Scientist: The target is protein archease from Bacteria candidate phyla, with this sequence: MEYRLLDDTGDLGIEVKGEDFSKLFENLGNSIYDIMLKREDVFISKIERDTLKEDSLEDLLIKFSNMIIYKLECKRFVGKIVKADFKKSKKFFVVDYKIFGERFVPSRHFIKNVFKAATYHNFEMVEDEKYKKVKIYFDL

The starting design is a 66-residue minibinder: RPPLSDEEHAALVEEVWEALEARYGEEGAEALTRNARRYADGYRAEFEEVLRALLTEEGQEALMAQ

Predicted complex (target, then binder):
Amino acid sequence: MEYRLLDDTGDLGIEVKGEDFSKLFENLGNSIYDIMLKREDVFISKIERDTLKEDSLEDLLIKFSNMIIYKLECKRFVGKIVKADFKKSKKFFVVDYKIFGERFVPSRHFIKNVFKAATYHNFEMVEDEKYKKVKIYFDL
Amino acid sequence: RPPLSDEEHAALVEEVWEALEARYGEEGAEALTRNARRYADGYRAEFEEVLRALLTEEGQEALMAQ
């Protein structure tokens, strides 16, 4: 189990860990899909990939989370496996992602939770020698 | 042949996608993989066999002719 649900009134929060930032982004993406939809019904026949960049890690994590929501709601894409490669330059935080999945089909895929957005509300980030951890909340 | 694990399946899809994109562009890769999925009609093992065929020029051309 790569994430923990957090109980908060009106909003759904998750806590995600990774042994490094690349794994943190991968676990975050996989967790969001697991919460939004029934992932066992998703077939891998398509790849969505791109590069995201921001001035802060908080902004990048929120942008990444909102990208996943956008792809379901606006691009009709459902993901099963998320892979990510995180890089930090002197000025920017960058994540290259690959999401393996397929086009959303109402008769095949079940949406468990409809997310409106990932938000900065109660956002937390912890970094130590063993792991990276983030708490992110979503508007439903 | 038994179905691949999810990770192995994803690796196969990526390898096929890269080969098709290099030869036919992004739109061609999407069209061919969509046709392969339709051809297999959702059977994972059959889809994996079509993907393996798409790693070859002969398989690419055969599916393209359809």

How does it sit?

Colleague: The structures are modeled, so every effect on binding is a prediction, not a measurement. The binder's first helix lies against target I44, I47 and F100, with salt bridges to K83, K98 and R49. Its second and third helices meet the target loop running from F43 to K46.

Scientist: Binder D6 grazes target I44, K80 and I81, while binder F47 rests on target F43 and S45. Would D6E/F47Y be an upgrade?

Colleague: No, a predicted downgrade, with no reliable placement on the target. Tyrosine's hydroxyl may suit that loop poorly, but either mutation could be responsible.

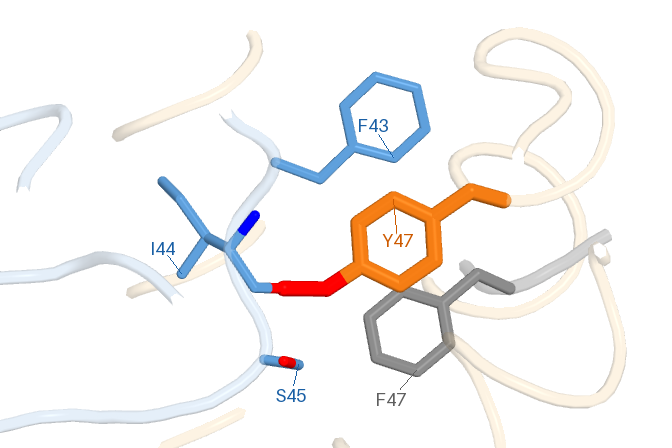
F47Y beside target F43, I44 and S45, with the old side chain gray, the new one orange and target residues blue. Here and below, any dashes link polar atoms that lie close in one sampled model; only those that persist from model to model count as bonds in the text.

Scientist: Binder H9 touches target I44 and hydrogen-bonds to its backbone. Binder E14 lies against target I47 and F100 and pairs with K98. H9F/E14A: good idea or bad?

Colleague: Bad idea; predicted binding drops, and the pose is uncertain. Neither new side chain can make the old polar interaction, which may explain it.

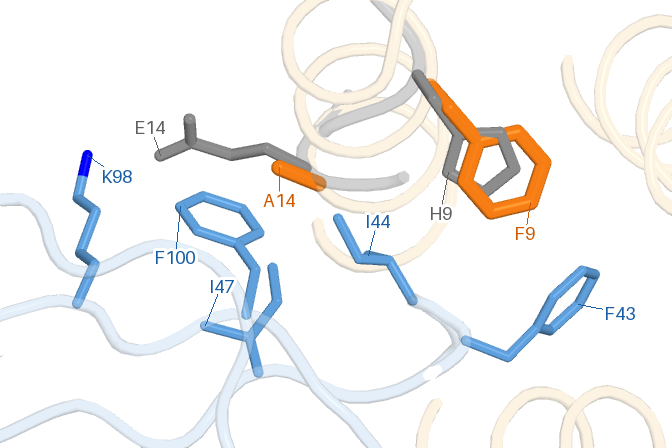
H9F/E14A laid onto the earlier pose, with target F43, I44, I47, K98 and F100.

Scientist: Binder E30 forms a salt bridge with target K46. Changing the lightly touching D6 too, does D6E/E30W beat the baseline's affinity?

Colleague: No, computed affinity is poorer, with no settled pose. Tryptophan cannot keep the salt bridge, though its effect is mixed with that of D6E.

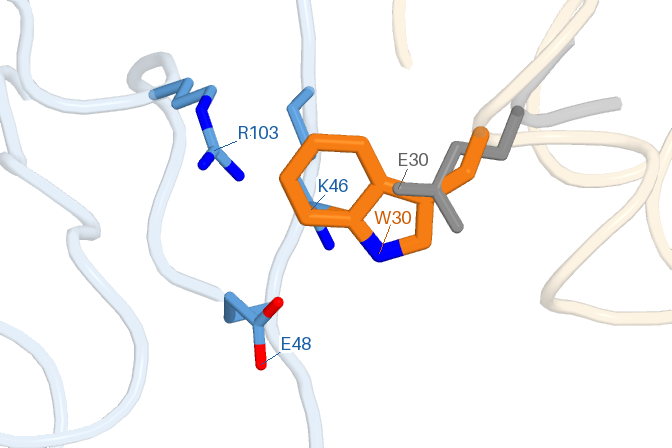
E30W with target K46, E48 and R103.

Scientist: Binder A10 sits against target F100. What happens to affinity with A10G?

Colleague: It is predicted to fall, and the placement becomes doubtful. Glycine removes the methyl group facing that ring and tends to loosen helices; both could matter.

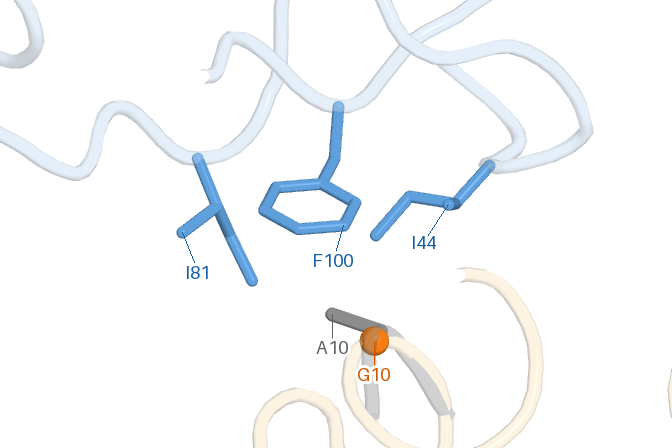
A10G laid onto the earlier pose, with target I44, I81 and F100.

Scientist: Binder E7 pairs with target K83. Say we introduce E7V: gain, loss or no real change?

Colleague: No real change in predicted binding. V7 brushes target I81, and binder T33 gains a hydrogen bond to the backbone of target S45. The salt bridge seems dispensable, but the baseline keeps E7.

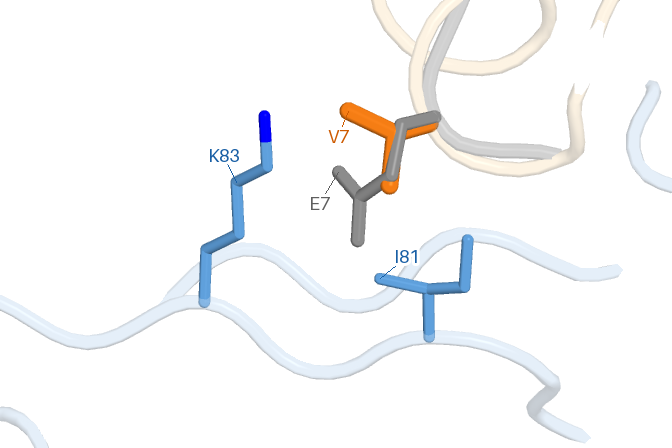
E7V with target I81 and K83.

Scientist: Binder H9 holds target I44. Binder R37 touches target F43 and S45 and pairs with E102, near the similarly charged R108. Would H9W/R37V be an upgrade?

Colleague: No, more of a wash in the predictions. W9 covers target F43 and I44, while V37 hardly reaches S45. Binder D6 gains a salt bridge to target K80, and binder V13 meets target S45 and K46. These gains may offset the lost interactions.

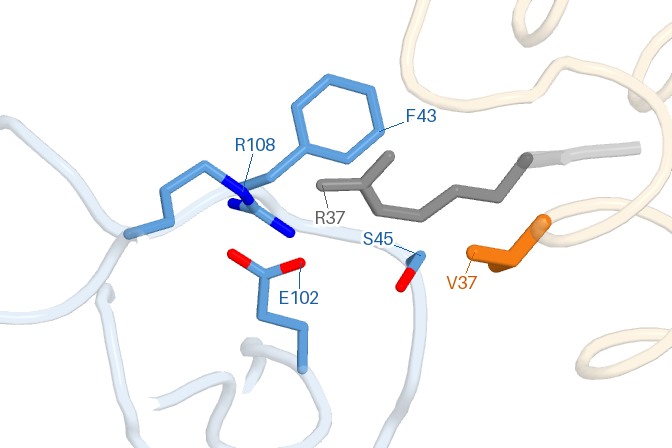
R37V with target F43, S45, E102 and R108.

Scientist: E30K/F47L changes the binder's partner for target K46 and its ring against target F43 and S45. Good idea or bad?

Colleague: Bad idea; modeled binding drops, without a dependable pose. Lysine could repel target K46, and leucine could cover the loop less well.

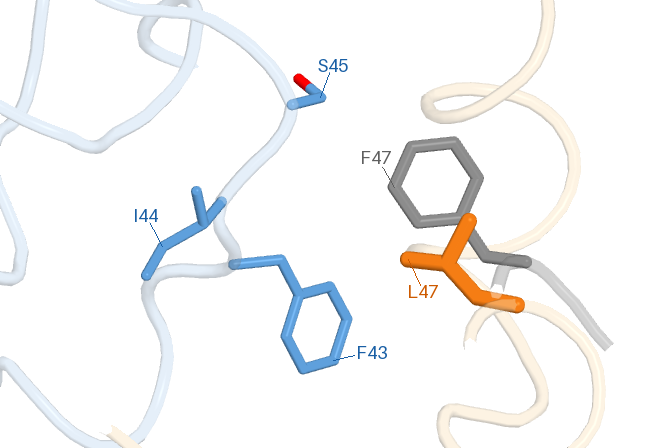
F47L with target F43, I44 and S45.

Scientist: Does A10R/F47V, altering the binder's contacts with target F100, F43 and S45, give better affinity than the baseline?

Colleague: No, poorer predicted affinity, and the pose is unresolved. Arginine may crowd alanine's spot while valine leaves a gap, but their effects cannot be separated.

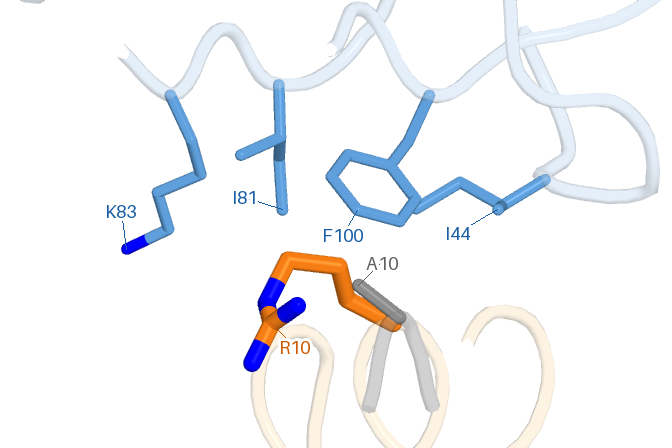
A10R with target I44, I81, K83 and F100.

Scientist: Binder D6 skims target K80 and I81, and binder E7 pairs with target K83. What happens with D6S/E7L?

Colleague: Expected affinity falls, and no clear pose emerges. Since E7V is tolerated, the cause may be serine, leucine's shape, or removing both acids near the target lysines.

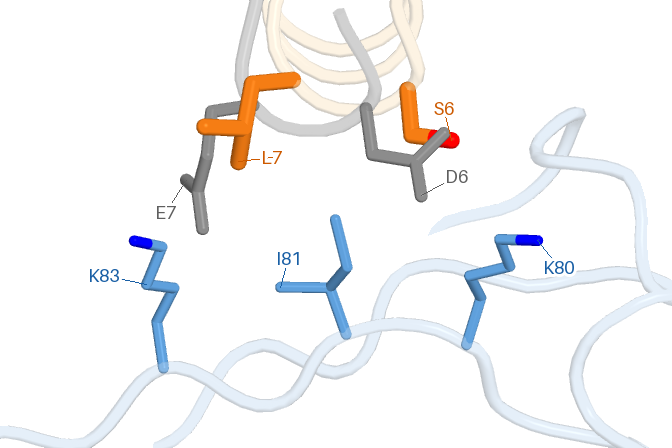
D6S/E7L with target K80, I81 and K83.

Scientist: Binder E57, in the fourth helix, has no lasting target contact. With E57P, gain, loss or no real change?

Colleague: No real change is predicted. Proline also stays clear of the target, which may be why, although binder R37 loses its contact with target S45.

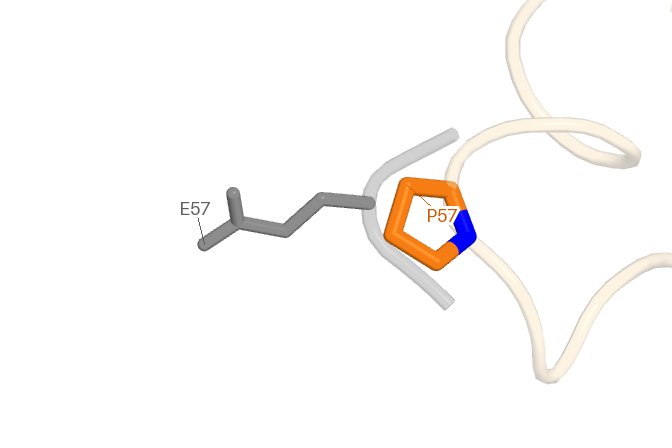
E57P, with no target residue close enough to draw.

Scientist: Binder E14 pairs with target K98 beside I47 and F100, and binder loop residue Y43 grazes target F43. Would E14K/Y43I be an upgrade?

Colleague: No, a large predicted downgrade, with no trustworthy pose. A positive charge facing target K98 is a plausible cause, though Y43I may contribute.

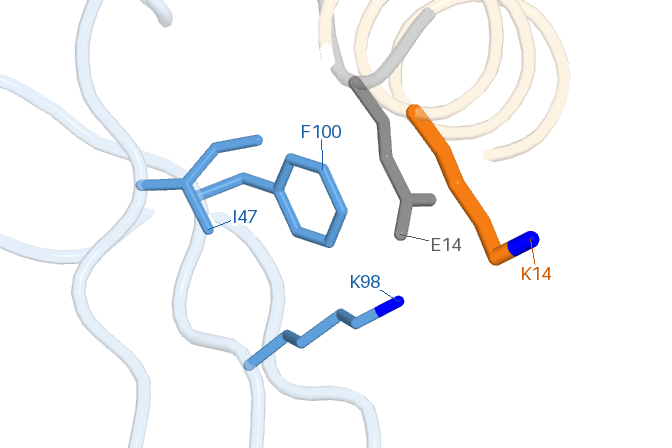
E14K with target I47, K98 and F100.

Scientist: Binder E18, on the first helix, only just reaches target R49. E18D: good idea or bad?

Colleague: Good idea; predicted affinity rises, and this mutant becomes the baseline. D18 forms a salt bridge with target R49, as does binder E14, while binder V13 shifts from target I47 to K46. The charge is unchanged, so the shorter side chain probably positions it better.

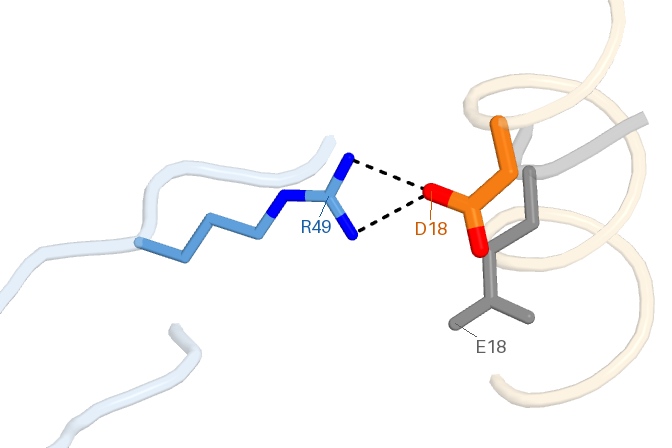
E18D with target R49.

Scientist: Binder A10 touches target F100. Does A10I give better affinity than this new baseline?

Colleague: No, computed affinity is poorer. I10 reaches target I81 as well as F100, but binder E14 loses F100, and binder E26 approaches the like-charged target E48. Extra bulk seems to shift the fit. With glycine also worse, alanine looks well sized.

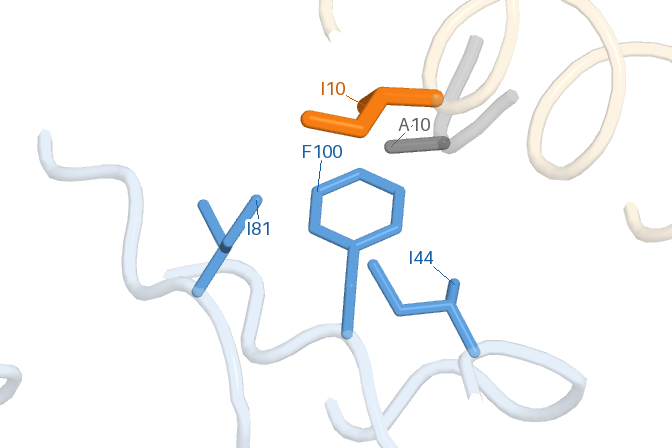
A10I with target I44, I81 and F100.

Scientist: Neither binder S5, in a loop, nor A53, in the third helix, steadily touches the target. What happens with S5P/A53R?

Colleague: Predicted affinity rises, and both join the baseline. Neither new residue makes a steady contact, and binder R44 now lies near the positive target K80, so contacts don't explain it. Proline might stiffen the approach to the first helix.

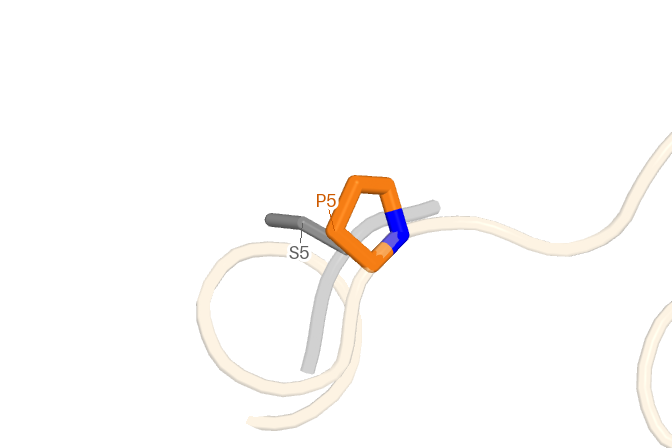
S5P, with no target residue near enough to show.

Scientist: Binder V13 rests on target I44, and binder R44 on target F43, near K80. Say we make V13T/R44E: gain, loss or no real change?

Colleague: A large predicted loss. T13 touches target I44, S45 and K46, but E44 disengages, binder F47 loses target F43, and binder R37 loses target E102. Uncovering F43 may be costly, as may a polar threonine in a greasy patch.

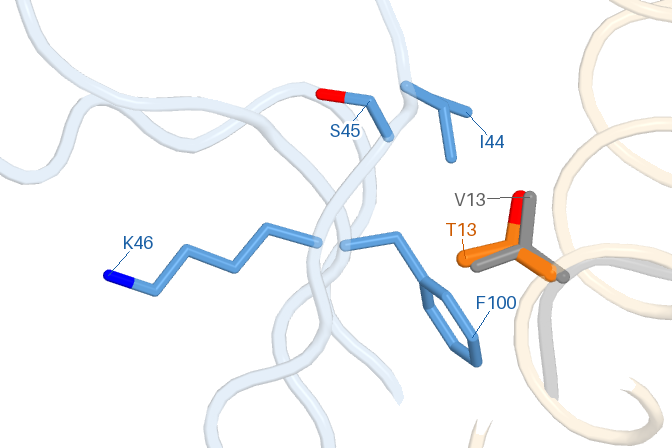
V13T with target I44, S45, K46 and F100.

Scientist: Binder A29 and N35, in the second helix, lack stable target contacts. Would A29Q/N35L be an upgrade?

Colleague: Yes, a large predicted upgrade, and both are carried forward. Q29 merely brushes target R49, and L35 has no steady contact. However, binder V13 gains target S45 and I47, and binder A40 gains target F43. Binder E30 and R37 lose their salt bridges, and R37 leaves target F43. The helices may settle into better nonpolar packing, though neither mutation can be credited alone.

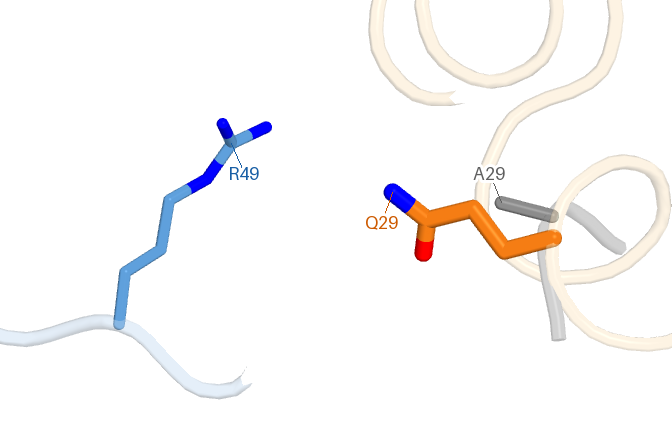
A29Q with target R49.

Scientist: Binder F47 still lies against target F43 and S45. F47L alone: good idea or bad?

Colleague: Bad idea; modeled binding drops sharply. L47 has no lasting contact, binder H9 loses target I44, and binder D6 loses a salt bridge to target K80. Binder T33 and A36 meet target S45, without making up the loss. The aromatic ring appears to help seat the wider interface.

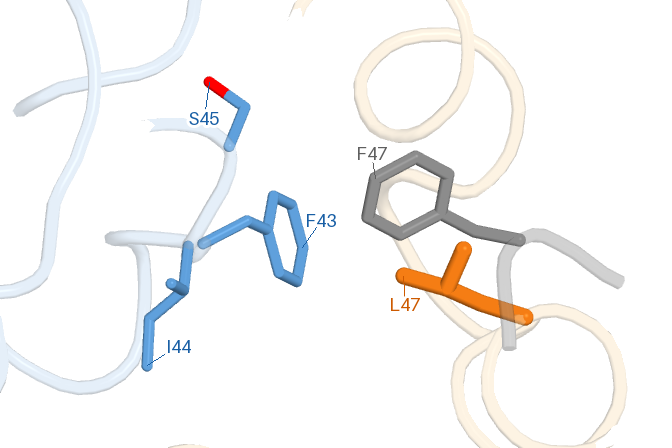
F47L with target F43, I44 and S45.

Scientist: Binder V13 now spans target I44, S45 and I47, while binder Y39 grazes target F43. Does V13A/Y39Q improve on the baseline's affinity?

Colleague: No, predicted affinity is far poorer. A13 keeps only target I44. The backbone of Q39 hydrogen-bonds to target R108, but binder A40 and D41 lose target F43 and R108, respectively. Reduced packing is the likely cause, through either mutation or both.

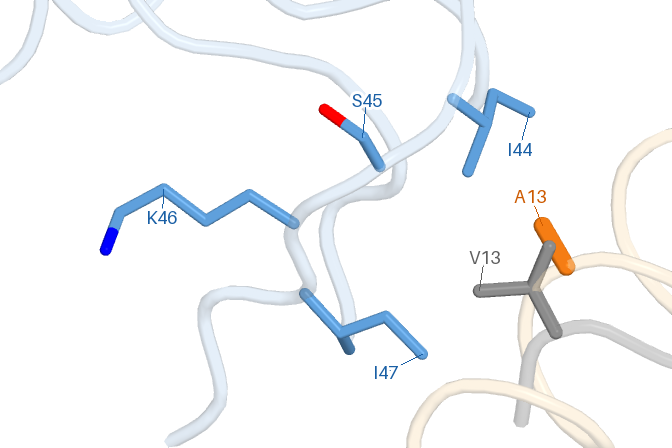
V13A with target I44, S45, K46 and I47.

Scientist: Binder R37 no longer holds any steady target contact. What happens with R37E?

Colleague: Computed affinity holds steady, so the baseline keeps R37. E37 forms a salt bridge with target R103, but pairing may only repay the cost of taking those charges out of water.

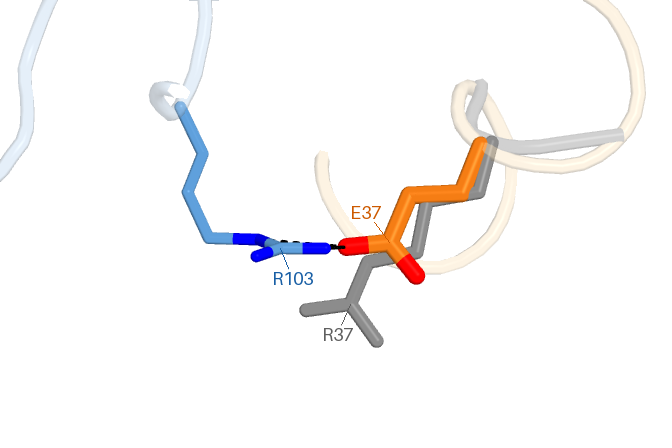
R37E with target R103.

Scientist: Which design comes out best overall?

Colleague: S5P/E18D/A29Q/N35L/A53R, with a confidently modeled interface and far better predicted binding than the start: RPPLPDEEHAALVEEVWDALEARYGEEGQEALTRLARRYADGYRAEFEEVLRRLLTEEGQEALMAQ

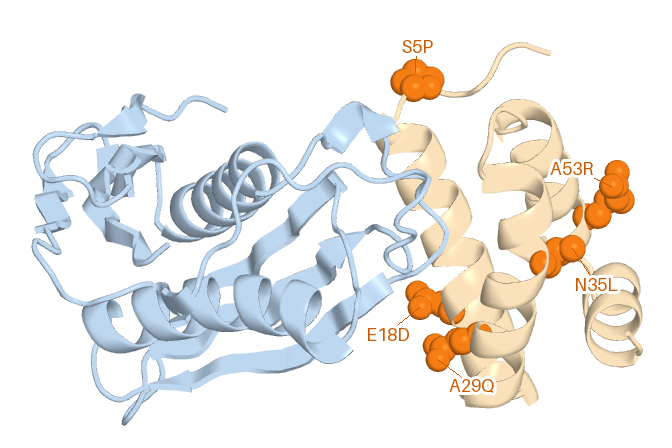
The whole final complex, with the target pale blue, the binder pale orange and side chains that differ from the start as orange spheres.

Scientist: So what does this target want from a binder?

Colleague: The predictions favor close packing over target F43, I44, I47 and F100. On the binder, that means a small alanine at 10, phenylalanine at 47 and probably a nonpolar valine at 13, supported by W17, A40, R44 and the H9 hydrogen bond. They also favor acids facing the target's positive residues, notably binder D18 alongside E21 at target R49, and binder E14 at target K98. Keep the binder pairs P5/R53 and Q29/L35, which seem to help indirectly.

They argue against shrinking or enlarging binder A10 and against replacing F47. Less certainly, because those mutations come in pairs, avoid removing the acid at 14 or making 13 smaller or polar. Salt bridges need judging individually: losing one at binder position 7 or adding one at 37 leaves predicted binding about the same.